Notebook on a nanobody against a bacterial toxin-antitoxin repressor

The target is the cytotoxic translational repressor of a bacterial toxin-antitoxin stability system, and the chain shown may be only one domain of it. The binder is a nanobody of 121 residues. Both chains are numbered sequentially from their first residue, so the nanobody numbers do not follow an antibody numbering scheme.

Target sequence: MPAKVPPFKLQFETIFLESYSRLKPTEQKVIDKAVRRLTTNPRHPSLAIHKAKNAEGKYAEGGNDVFIAYASKSLRVTFEYGPKPGMIAFRNCGYHETCERKI

Starting design: QVQLQESGGGLVQPGGSLRLSCAASGRTDDIYTVSWFRQAPGKEREFVAVARLGGDVVFYADSVQGRFTVSRDDAKNTVYLQMNSLKPEDTAVYYCAIRTEDSGGGVSLYWGQGTQVTVSA

The predicted pose of the binder on its target:
């Protein structure tokens, strides 16, 4: 049987914590689910991950790219791969207009 | 309204551990988010951790990830912050905060009075 890939190790920007804390309970539940999916399977179809066009990331491990994942039709999570292999650094979350403006 | 009481702070050597408690009383039915903050002398207050009540994911600040753990005891309306591998930089007053949402969608934020944690050789 093929070996399973271990889950990503995570870190979170302060802005992510702030944005999350202001969401309503149902929105927080949606963000929780997206984070879990990203941690175990970034290729999950519901995430519809794409590269942010006008954002520069911090980590060379992820090519200095910032990525956007769908948590729902209206909610987003932004992140980078890094700082080391096997890690995801979460940048922000929330409604797509607000989250992408402060990617 | 809700009242919060932090406890469990103290003086500890580097590498030591402490467990902070945040006990909630009053009208606790509407609590949906629990946060831990800290503030060191001369510095701005910063997030330590945030979680949805009833959720299984806790979001930690980078500086504490892997060292601190949030847990809870629903029967006691109490949230805990287990702090391991403590460093002098962790010295601060630690606060818990909660958000509530009433039936009309109104959101309120409540703070505890804080508990001092001091990490020194």
């Amino acid at each position: 049987m093929p070996a399973k890939v271990p889950p990503f190790k995570l870190q979170f920007e302060t802005i992510f914590l702030e944005s999350y804390s202001r969401l309503k309970p149902t929105e927080q539940k949606v963000i929780d689910k997206a984070v879990r999916r990203l941690t175990t399977n970034p290729r999950h179809p519901s995430l519809a991950i794409h590269k942010a066009k006008n954002a520069e990331g911090k980590y060379a491990e992820g090519g200095n790219d910032v990525f956007i994942a769908y948590a729902s039709k209206s909610l987003r999570v932004t992140f980078e791969y890094g700082p080391k292999p096997g890690m995801i650094a979460f940048r922000n979350c929330g409604y797509h207009e607000t989250c992408e403006r402060k990617i | 309204q809700v009242q919060l009481q932090e406890s469990g702070g103290g003086l500890v050597q580097p590498g030591g551990s402490l467990r902070l408690s945040c006990a909630a009383s009053g009208r606790t039915d509407d609590i949906y988010t629990v946060s831990w903050f800290r503030q060191a002398p001369g510095k701005e207050r910063e997030f330590v951790a945030v979680a949805r009540l009833g959720g299984d994911v806790v979001f930690y600040a980078d500086s504490v990830q892997g060292r601190f753990t949030v847990s809870r005891d629903d029967a006691k309306n109490t949230v805990y912050l287990q702090m391991n591998s403590l460093k002098p930089e962790d010295t601060a007053v630690y606060y818990c905060a909660i958000r509530t949402e009433d039936s009309g969608g109104g959101v309120s934020l409540y703070w505890g009075q804080g508990t001092q944690v001091t990490v020194s050789a």

The starting design sits mainly against helices of the target, reaching a neighboring strand and loop. Its CDR2 does much of the work. Binder Phe59 lies among target Phe12, Phe16, Tyr20 and Val35, while binder Val50 meets target Leu17, Tyr20 and Ser21. Around this greasy patch are charged pairs: binder Arg52 with target Asp32, and binder Asp56 with target Arg36. Binder Val57 also touches Asp32. From CDR1, binder Tyr32 covers target Lys24, Pro25 and Gln28, and binder Thr33 hydrogen-bonds to Gln28. In CDR3, binder Arg99 hydrogen-bonds to the backbone of target Ser21, binder Glu101 forms a salt bridge with target Lys24, and the backbone of binder Gly105 hydrogen-bonds to that same lysine. Two framework residues help: binder Phe47 against target Leu17, Glu18 and Ser21, and binder Asp62 against target Gln11.

Structures and rankings here are both computed, not measured, and only experiments could confirm them. Each variant is compared with the incumbent, the best design so far.

The first variant carries Gly106Arg, in CDR3. It scores far below the incumbent in the prediction, and the starting design stays. Gly106 has no steady contact with the target, so no lost contact accounts for the drop. With arginine there, the model no longer settles on a trustworthy placement of the binder. A long, charged side chain may be hard to accommodate in this loop, but the contacts do not show why.

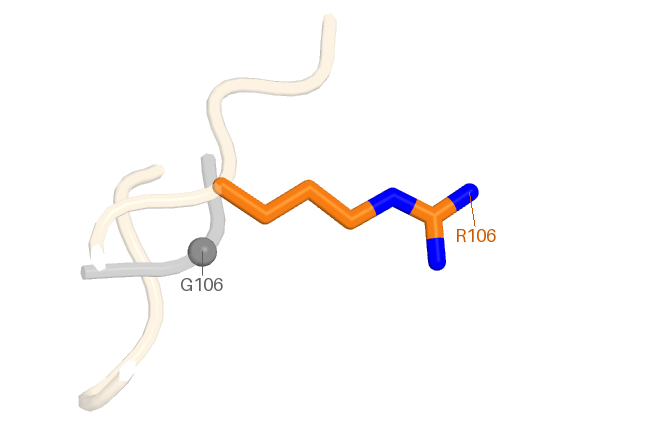
Gly106Arg in close-up, with the old side chain gray and the new one orange; target residues would be blue, but none is close enough to be drawn. Dashes in these pictures mark polar contacts in a single prediction; the text counts only contacts that most of the models share.

The next variant is Phe59Ile, in CDR2. It is predicted to rank far behind the incumbent, which is kept. Binder Phe59 fills the patch formed by target Phe12, Phe16, Tyr20 and Val35. Isoleucine is also greasy, but it is smaller and lacks the aromatic ring, and the modelled complex loses its dependable pose. The likely reason is that it fills this patch less completely.

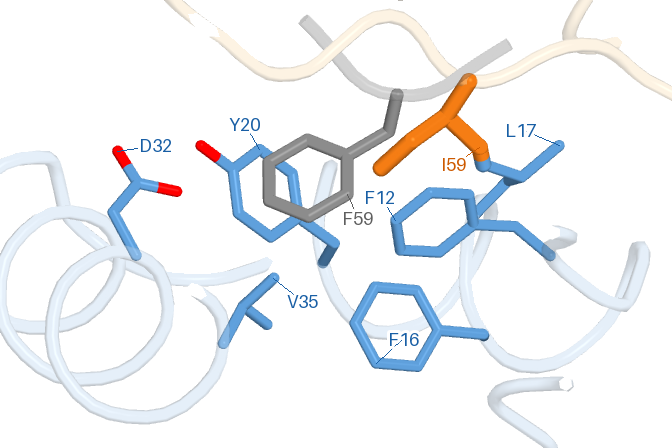
Phe59Ile beside target Phe12, Phe16, Leu17, Tyr20, Asp32 and Val35.

Arg52Asp, also in CDR2, comes out far behind in the prediction, so the incumbent is unchanged. Binder Arg52 lies along target Gln28 and Lys29 and pairs with target Asp32. Aspartate reverses the charge, placing a negative group where the partner is already negative. Repulsion from Asp32 probably contributes, and no reliable placement is found for the variant.

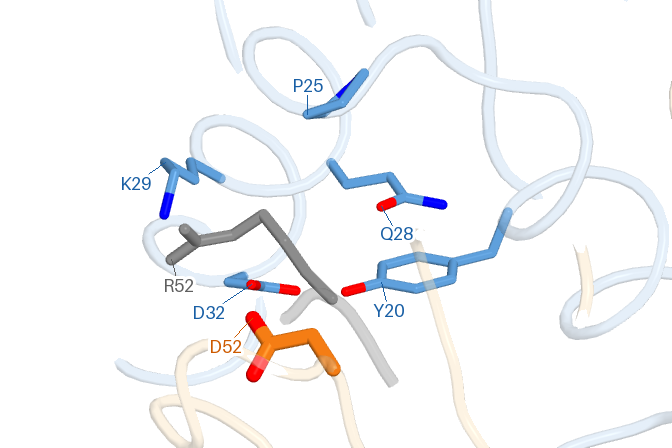
Arg52Asp with target Tyr20, Pro25, Gln28, Lys29 and Asp32.

Val107Thr, in CDR3, scores above the incumbent in the prediction and is carried forward. Neither the valine nor the threonine has a steady contact with the target. The substitution replaces a greasy side chain with a polar one of similar size, but the interface contacts leave the gain unexplained.

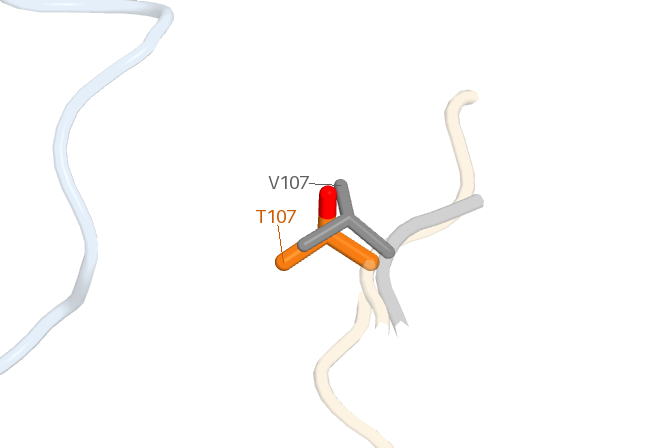
The Val107Thr substitution in close-up; no target residue is close enough to be drawn.

With threonine at 107, the next variant is Glu101Lys, in CDR3. It scores below the incumbent in the prediction and is dropped. In the current model, binder Glu101 rests against target Pro25, and the new lysine does the same, so that contact does not separate them. The difference is charge. Target Lys24 is close by, and a positive side chain is probably less welcome near it than a negative one.

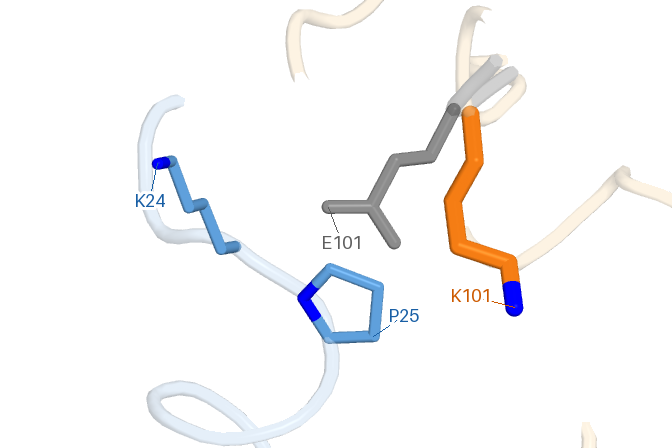
Glu101Lys near target Lys24 and Pro25.

Thr33Gln, in CDR1, comes out ahead in the prediction and becomes part of the incumbent. Binder Thr33 had hydrogen-bonded to target Gln28. The longer glutamine instead hydrogen-bonds to the backbone of target Ser21 and also lies against that residue. There is a cost: neighboring binder Tyr32 gives up its contacts with target Lys24 and Gln28, keeping Pro25. The added reach of glutamine plausibly makes the exchange worthwhile.

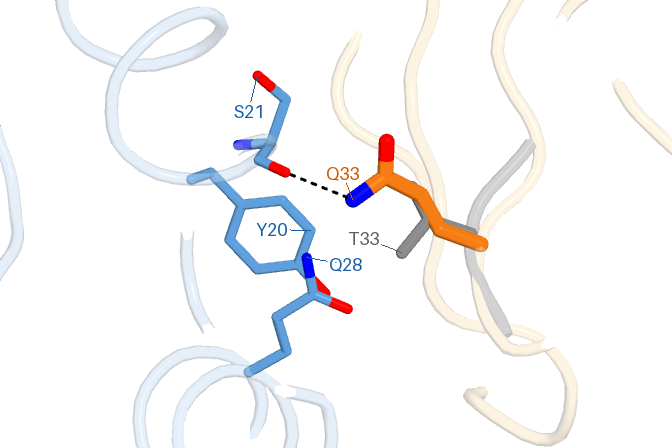
Thr33Gln with target Tyr20, Ser21 and Gln28.

The incumbent now holds Thr107 and Gln33. Phe59Ala is tried on it and is predicted to fall far behind, leaving the incumbent in place. Binder Phe59 now touches target Leu17 as well as Phe12, Phe16, Tyr20 and Val35. Alanine removes nearly all of that side chain, and the model finds no convincing pose. The simplest inference is that too little greasy surface is left to cover the patch.

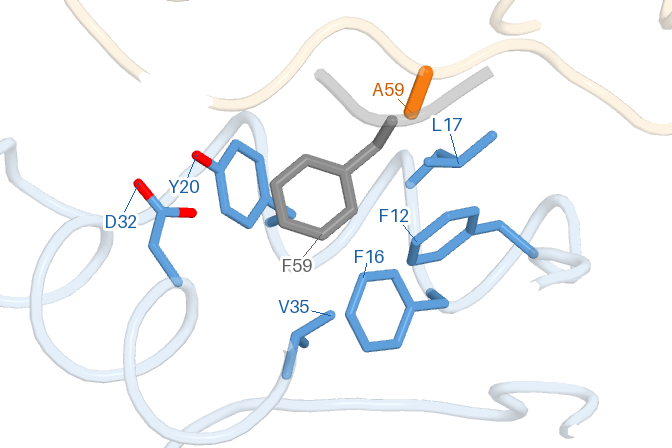
Phe59Ala against target Phe12, Phe16, Leu17, Tyr20, Asp32 and Val35.

In CDR1, Tyr32Glu scores far below the incumbent in the prediction and is not kept. Binder Tyr32 lies against target Pro25, a contact that suits an aromatic ring. Glutamate has no ring and brings a negative charge, which is a poor match for proline. That probably weakens this edge of the interface, and the variant has no dependable modelled placement.

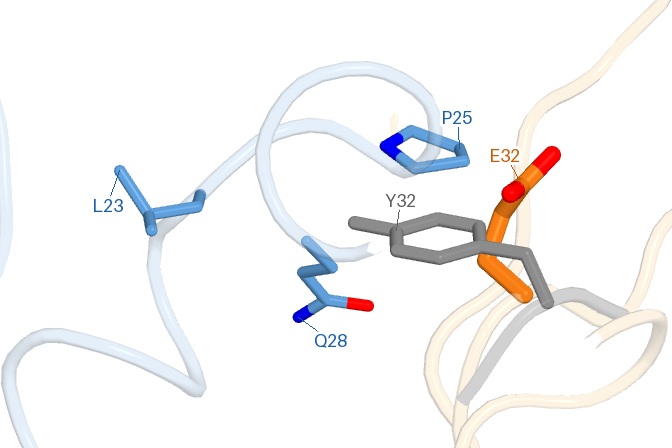
Tyr32Glu, laid onto the earlier design's pose, with target Leu23, Pro25 and Gln28.

Asp56His, in CDR2, comes out behind in the prediction, and aspartate stays. Binder Asp56 forms a salt bridge with target Arg36, whereas the histidine makes no steady contact with the target. Binder Gln33 gains a hydrogen bond to target Gln28, but this does not rescue the ranking. Losing a negative partner for the arginine is the likely cause.

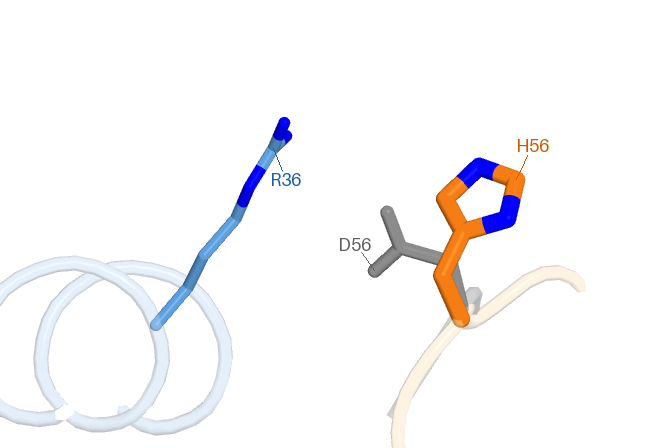
Asp56His facing target Arg36.

Phe59Leu returns to the greasy patch. It ranks behind the incumbent in the prediction, though by less than the isoleucine and alanine variants at this position fell behind theirs. Leucine keeps contact with target Phe12, Phe16, Leu17 and Tyr20 but loses Val35. It is probably large enough to cover most of the patch, though not all that the phenylalanine covers. Phe59 remains.

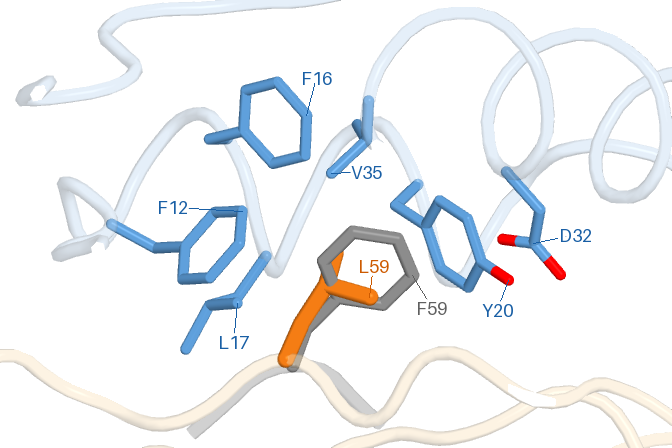
Phe59Leu among target Phe12, Phe16, Leu17, Tyr20, Asp32 and Val35.

Arg52Lys is a milder substitution than the earlier aspartate, yet it too scores far below the incumbent in the prediction and is set aside. The lysine retains the salt bridge with target Asp32 and the contact with target Gln28, but loses Lys29. Other contacts shift as well: binder Asp56 loses its salt bridge with target Arg36, and binder Gln33 exchanges its hydrogen bond to the Ser21 backbone for one to Gln28, while binder Arg99 gains a contact with Ser21. Positive charge alone is evidently not enough here in the model; arginine's larger side chain may be needed too.

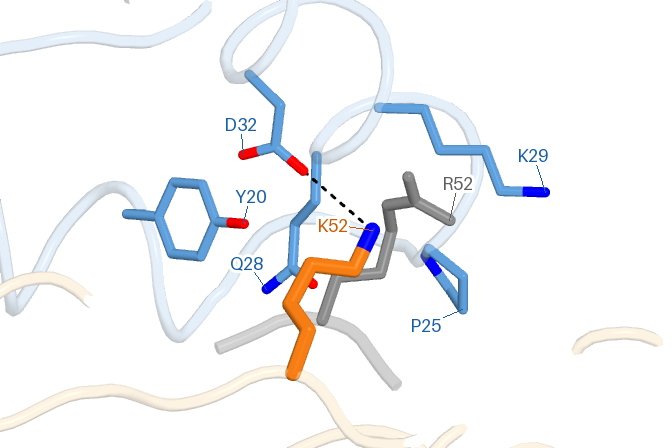
Arg52Lys with target Tyr20, Pro25, Gln28, Lys29 and Asp32.

Ala51Leu, between two contacting residues of CDR2, is predicted to score far below the incumbent, and the alanine is retained. Neither side chain has a steady contact with the target, so the loss cannot be read from the interface. The larger leucine may crowd its surroundings within the binder, but that is only a guess from its size.

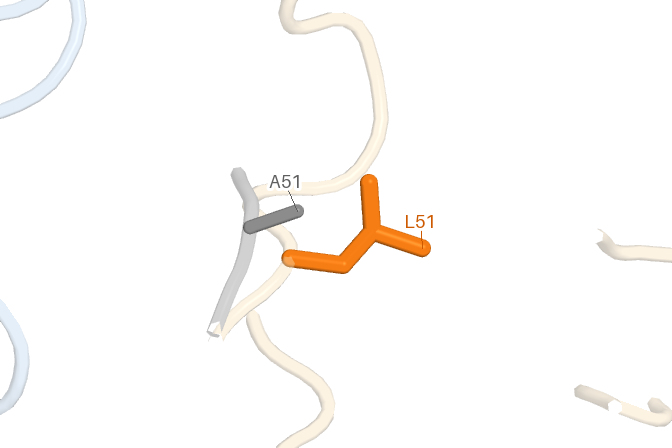
Ala51Leu in close-up, with no target residue close enough to be drawn.

Tyr32Trp keeps an aromatic ring in CDR1. It comes out behind in the prediction, and tyrosine stays. The tryptophan holds on to target Pro25 and adds target Gln28, but binder Glu101 loses its own contact with Pro25. A bulkier ring may displace its neighbor, so the contact gained at one residue comes with a loss at another.

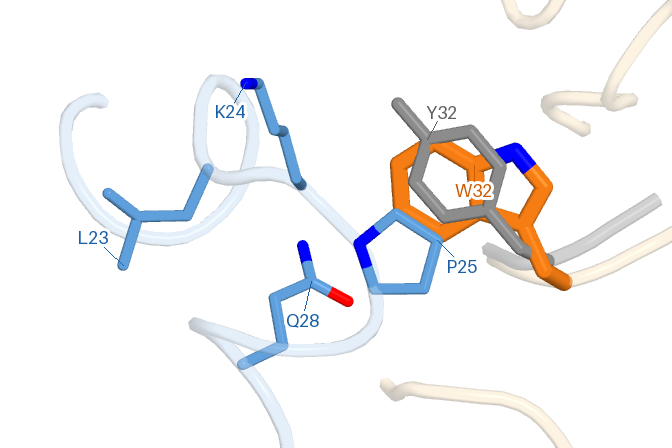
Tyr32Trp near target Leu23, Lys24, Pro25 and Gln28.

Gly106Arg is tried again, now alongside Thr107 and Gln33. This time it is predicted to score level with the incumbent, which is kept. The arginine still finds no steady target contact, and binder Val57 loses its touch on target Asp32. The same substitution ranked far behind in the starting design, so its effect depends on the background. Two substitutions separate the backgrounds, and nothing here isolates which one matters.

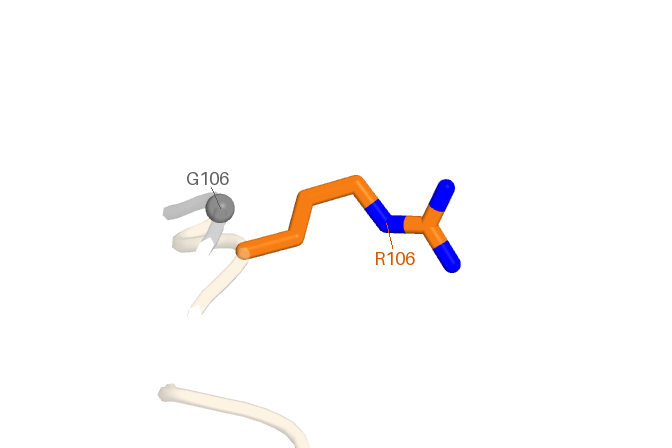
Gly106Arg in the later background; no target residue is close enough to be drawn.

Phe59Val falls far behind the incumbent in the prediction and is rejected. The phenylalanine's contacts with target Phe12, Phe16, Leu17, Tyr20 and Val35 are replaced by a model without a trustworthy pose. Valine is greasy but small, and it probably leaves much of the patch uncovered, as alanine would.

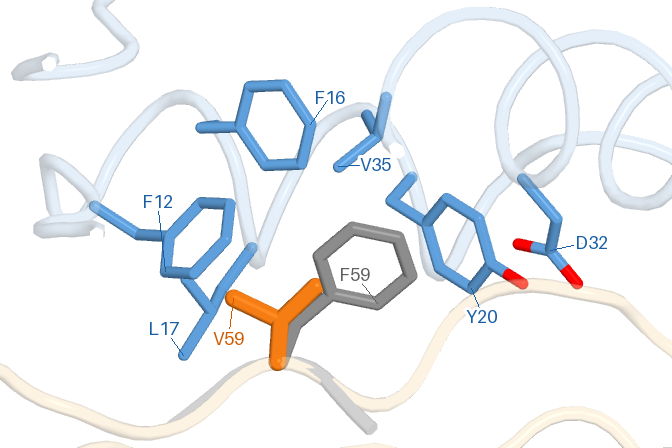
Phe59Val, laid onto the earlier design's pose, with target Phe12, Phe16, Leu17, Tyr20, Asp32 and Val35.

Val50Lys, in CDR2, ranks far below the incumbent in the prediction, and valine remains. Binder Val50 sits against target Leu17 and Tyr20. Lysine puts a long, positively charged side chain into a largely greasy setting, which is probably unfavorable, and the modelled complex has no dependable placement.

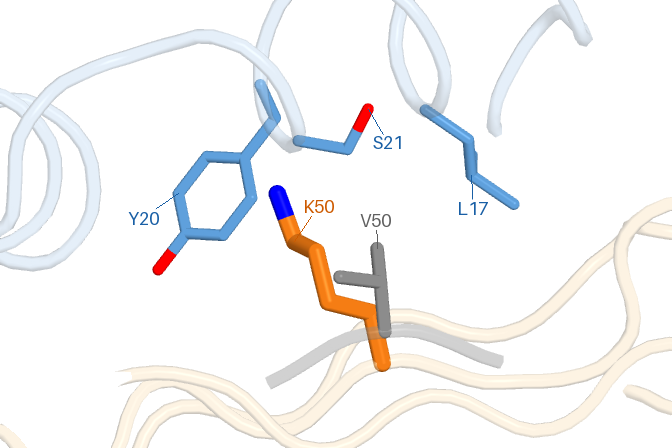
Val50Lys, laid onto the earlier design's pose, with target Leu17, Tyr20 and Ser21.

Phe59Trp tests a larger aromatic side chain. It too is predicted to score far below the incumbent, so Phe59 is kept. The tryptophan touches target Phe12, Tyr20, Asp32 and Val35 and hydrogen-bonds to Asp32, but it loses Phe16 and Leu17. Binder Val57 also loses Asp32. Tryptophan is probably too large to fit this patch as phenylalanine does, and the new hydrogen bond does not make up for it.

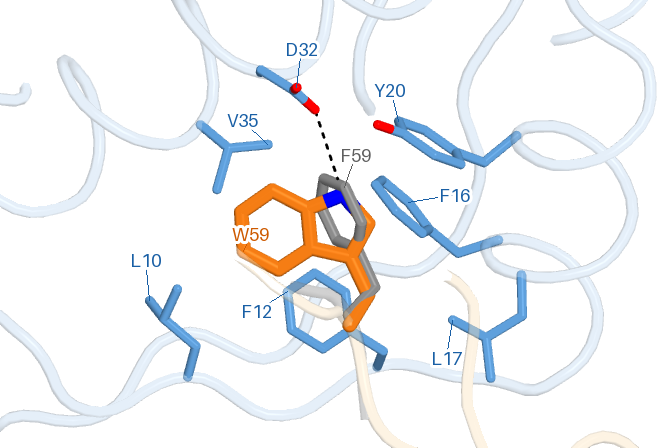
Phe59Trp with target Leu10, Phe12, Phe16, Leu17, Tyr20, Asp32 and Val35.

Val57Ile, in CDR2, scores above the incumbent in the prediction and is carried forward. Binder Val57 touches only target Asp32. The isoleucine keeps that contact and adds target Val35 and Arg36, while binder Phe59 gains a contact with Asp32. One extra carbon likely lets the side chain cover more of the target without changing its greasy character.

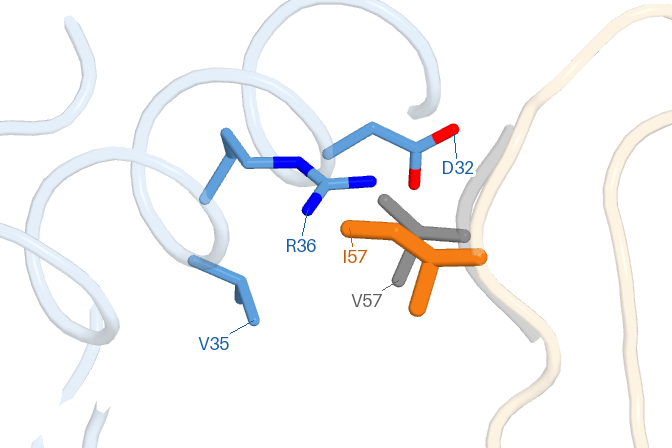
Val57Ile beside target Asp32, Val35 and Arg36.

The best design overall therefore combines Val107Thr + Thr33Gln + Val57Ile. It is predicted to rank far above the starting design, with a confidently modelled interface.

Final design: QVQLQESGGGLVQPGGSLRLSCAASGRTDDIYQVSWFRQAPGKEREFVAVARLGGDIVFYADSVQGRFTVSRDDAKNTVYLQMNSLKPEDTAVYYCAIRTEDSGGGTSLYWGQGTQVTVSA

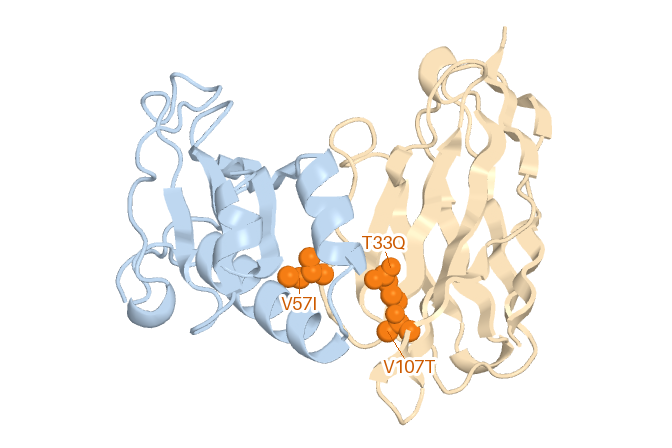
The whole final complex, target pale blue and binder pale orange, with the side chains that differ from the start as orange spheres.

Taken together, the predictions favor a binder that fills the target's greasy patch and matches the charges around it. Position 59 is central: phenylalanine outranks every replacement tried, with leucine the mildest loss, smaller side chains far worse, and tryptophan far worse despite its ring. Position 50 favors a small greasy residue over lysine. At 57, isoleucine is preferred to valine, with wider contact on target Asp32, Val35 and Arg36.

Around the patch, the predictions favor arginine at 52, facing target Asp32 and Lys29; neither aspartate nor lysine replaces it. They favor a negative residue at 56 for target Arg36, and glutamate over lysine at 101, near target Lys24. Tyrosine suits position 32 beside target Pro25 better than glutamate or tryptophan, and glutamine at 33 is preferred for its reach to Ser21. Binder Phe47, Asp62 and Arg99 also make contacts, but they were never varied, so their importance is untested.

What to avoid, on these predictions, is shrinking or overfilling position 59, placing charge at 50, or reversing charge at 52 or 101. Residues without target contacts still need care. Leucine at 51 is strongly disfavored, threonine at 107 is favored, and arginine at 106 goes from harmful to neutral as the background changes, all without an explanation in the contacts.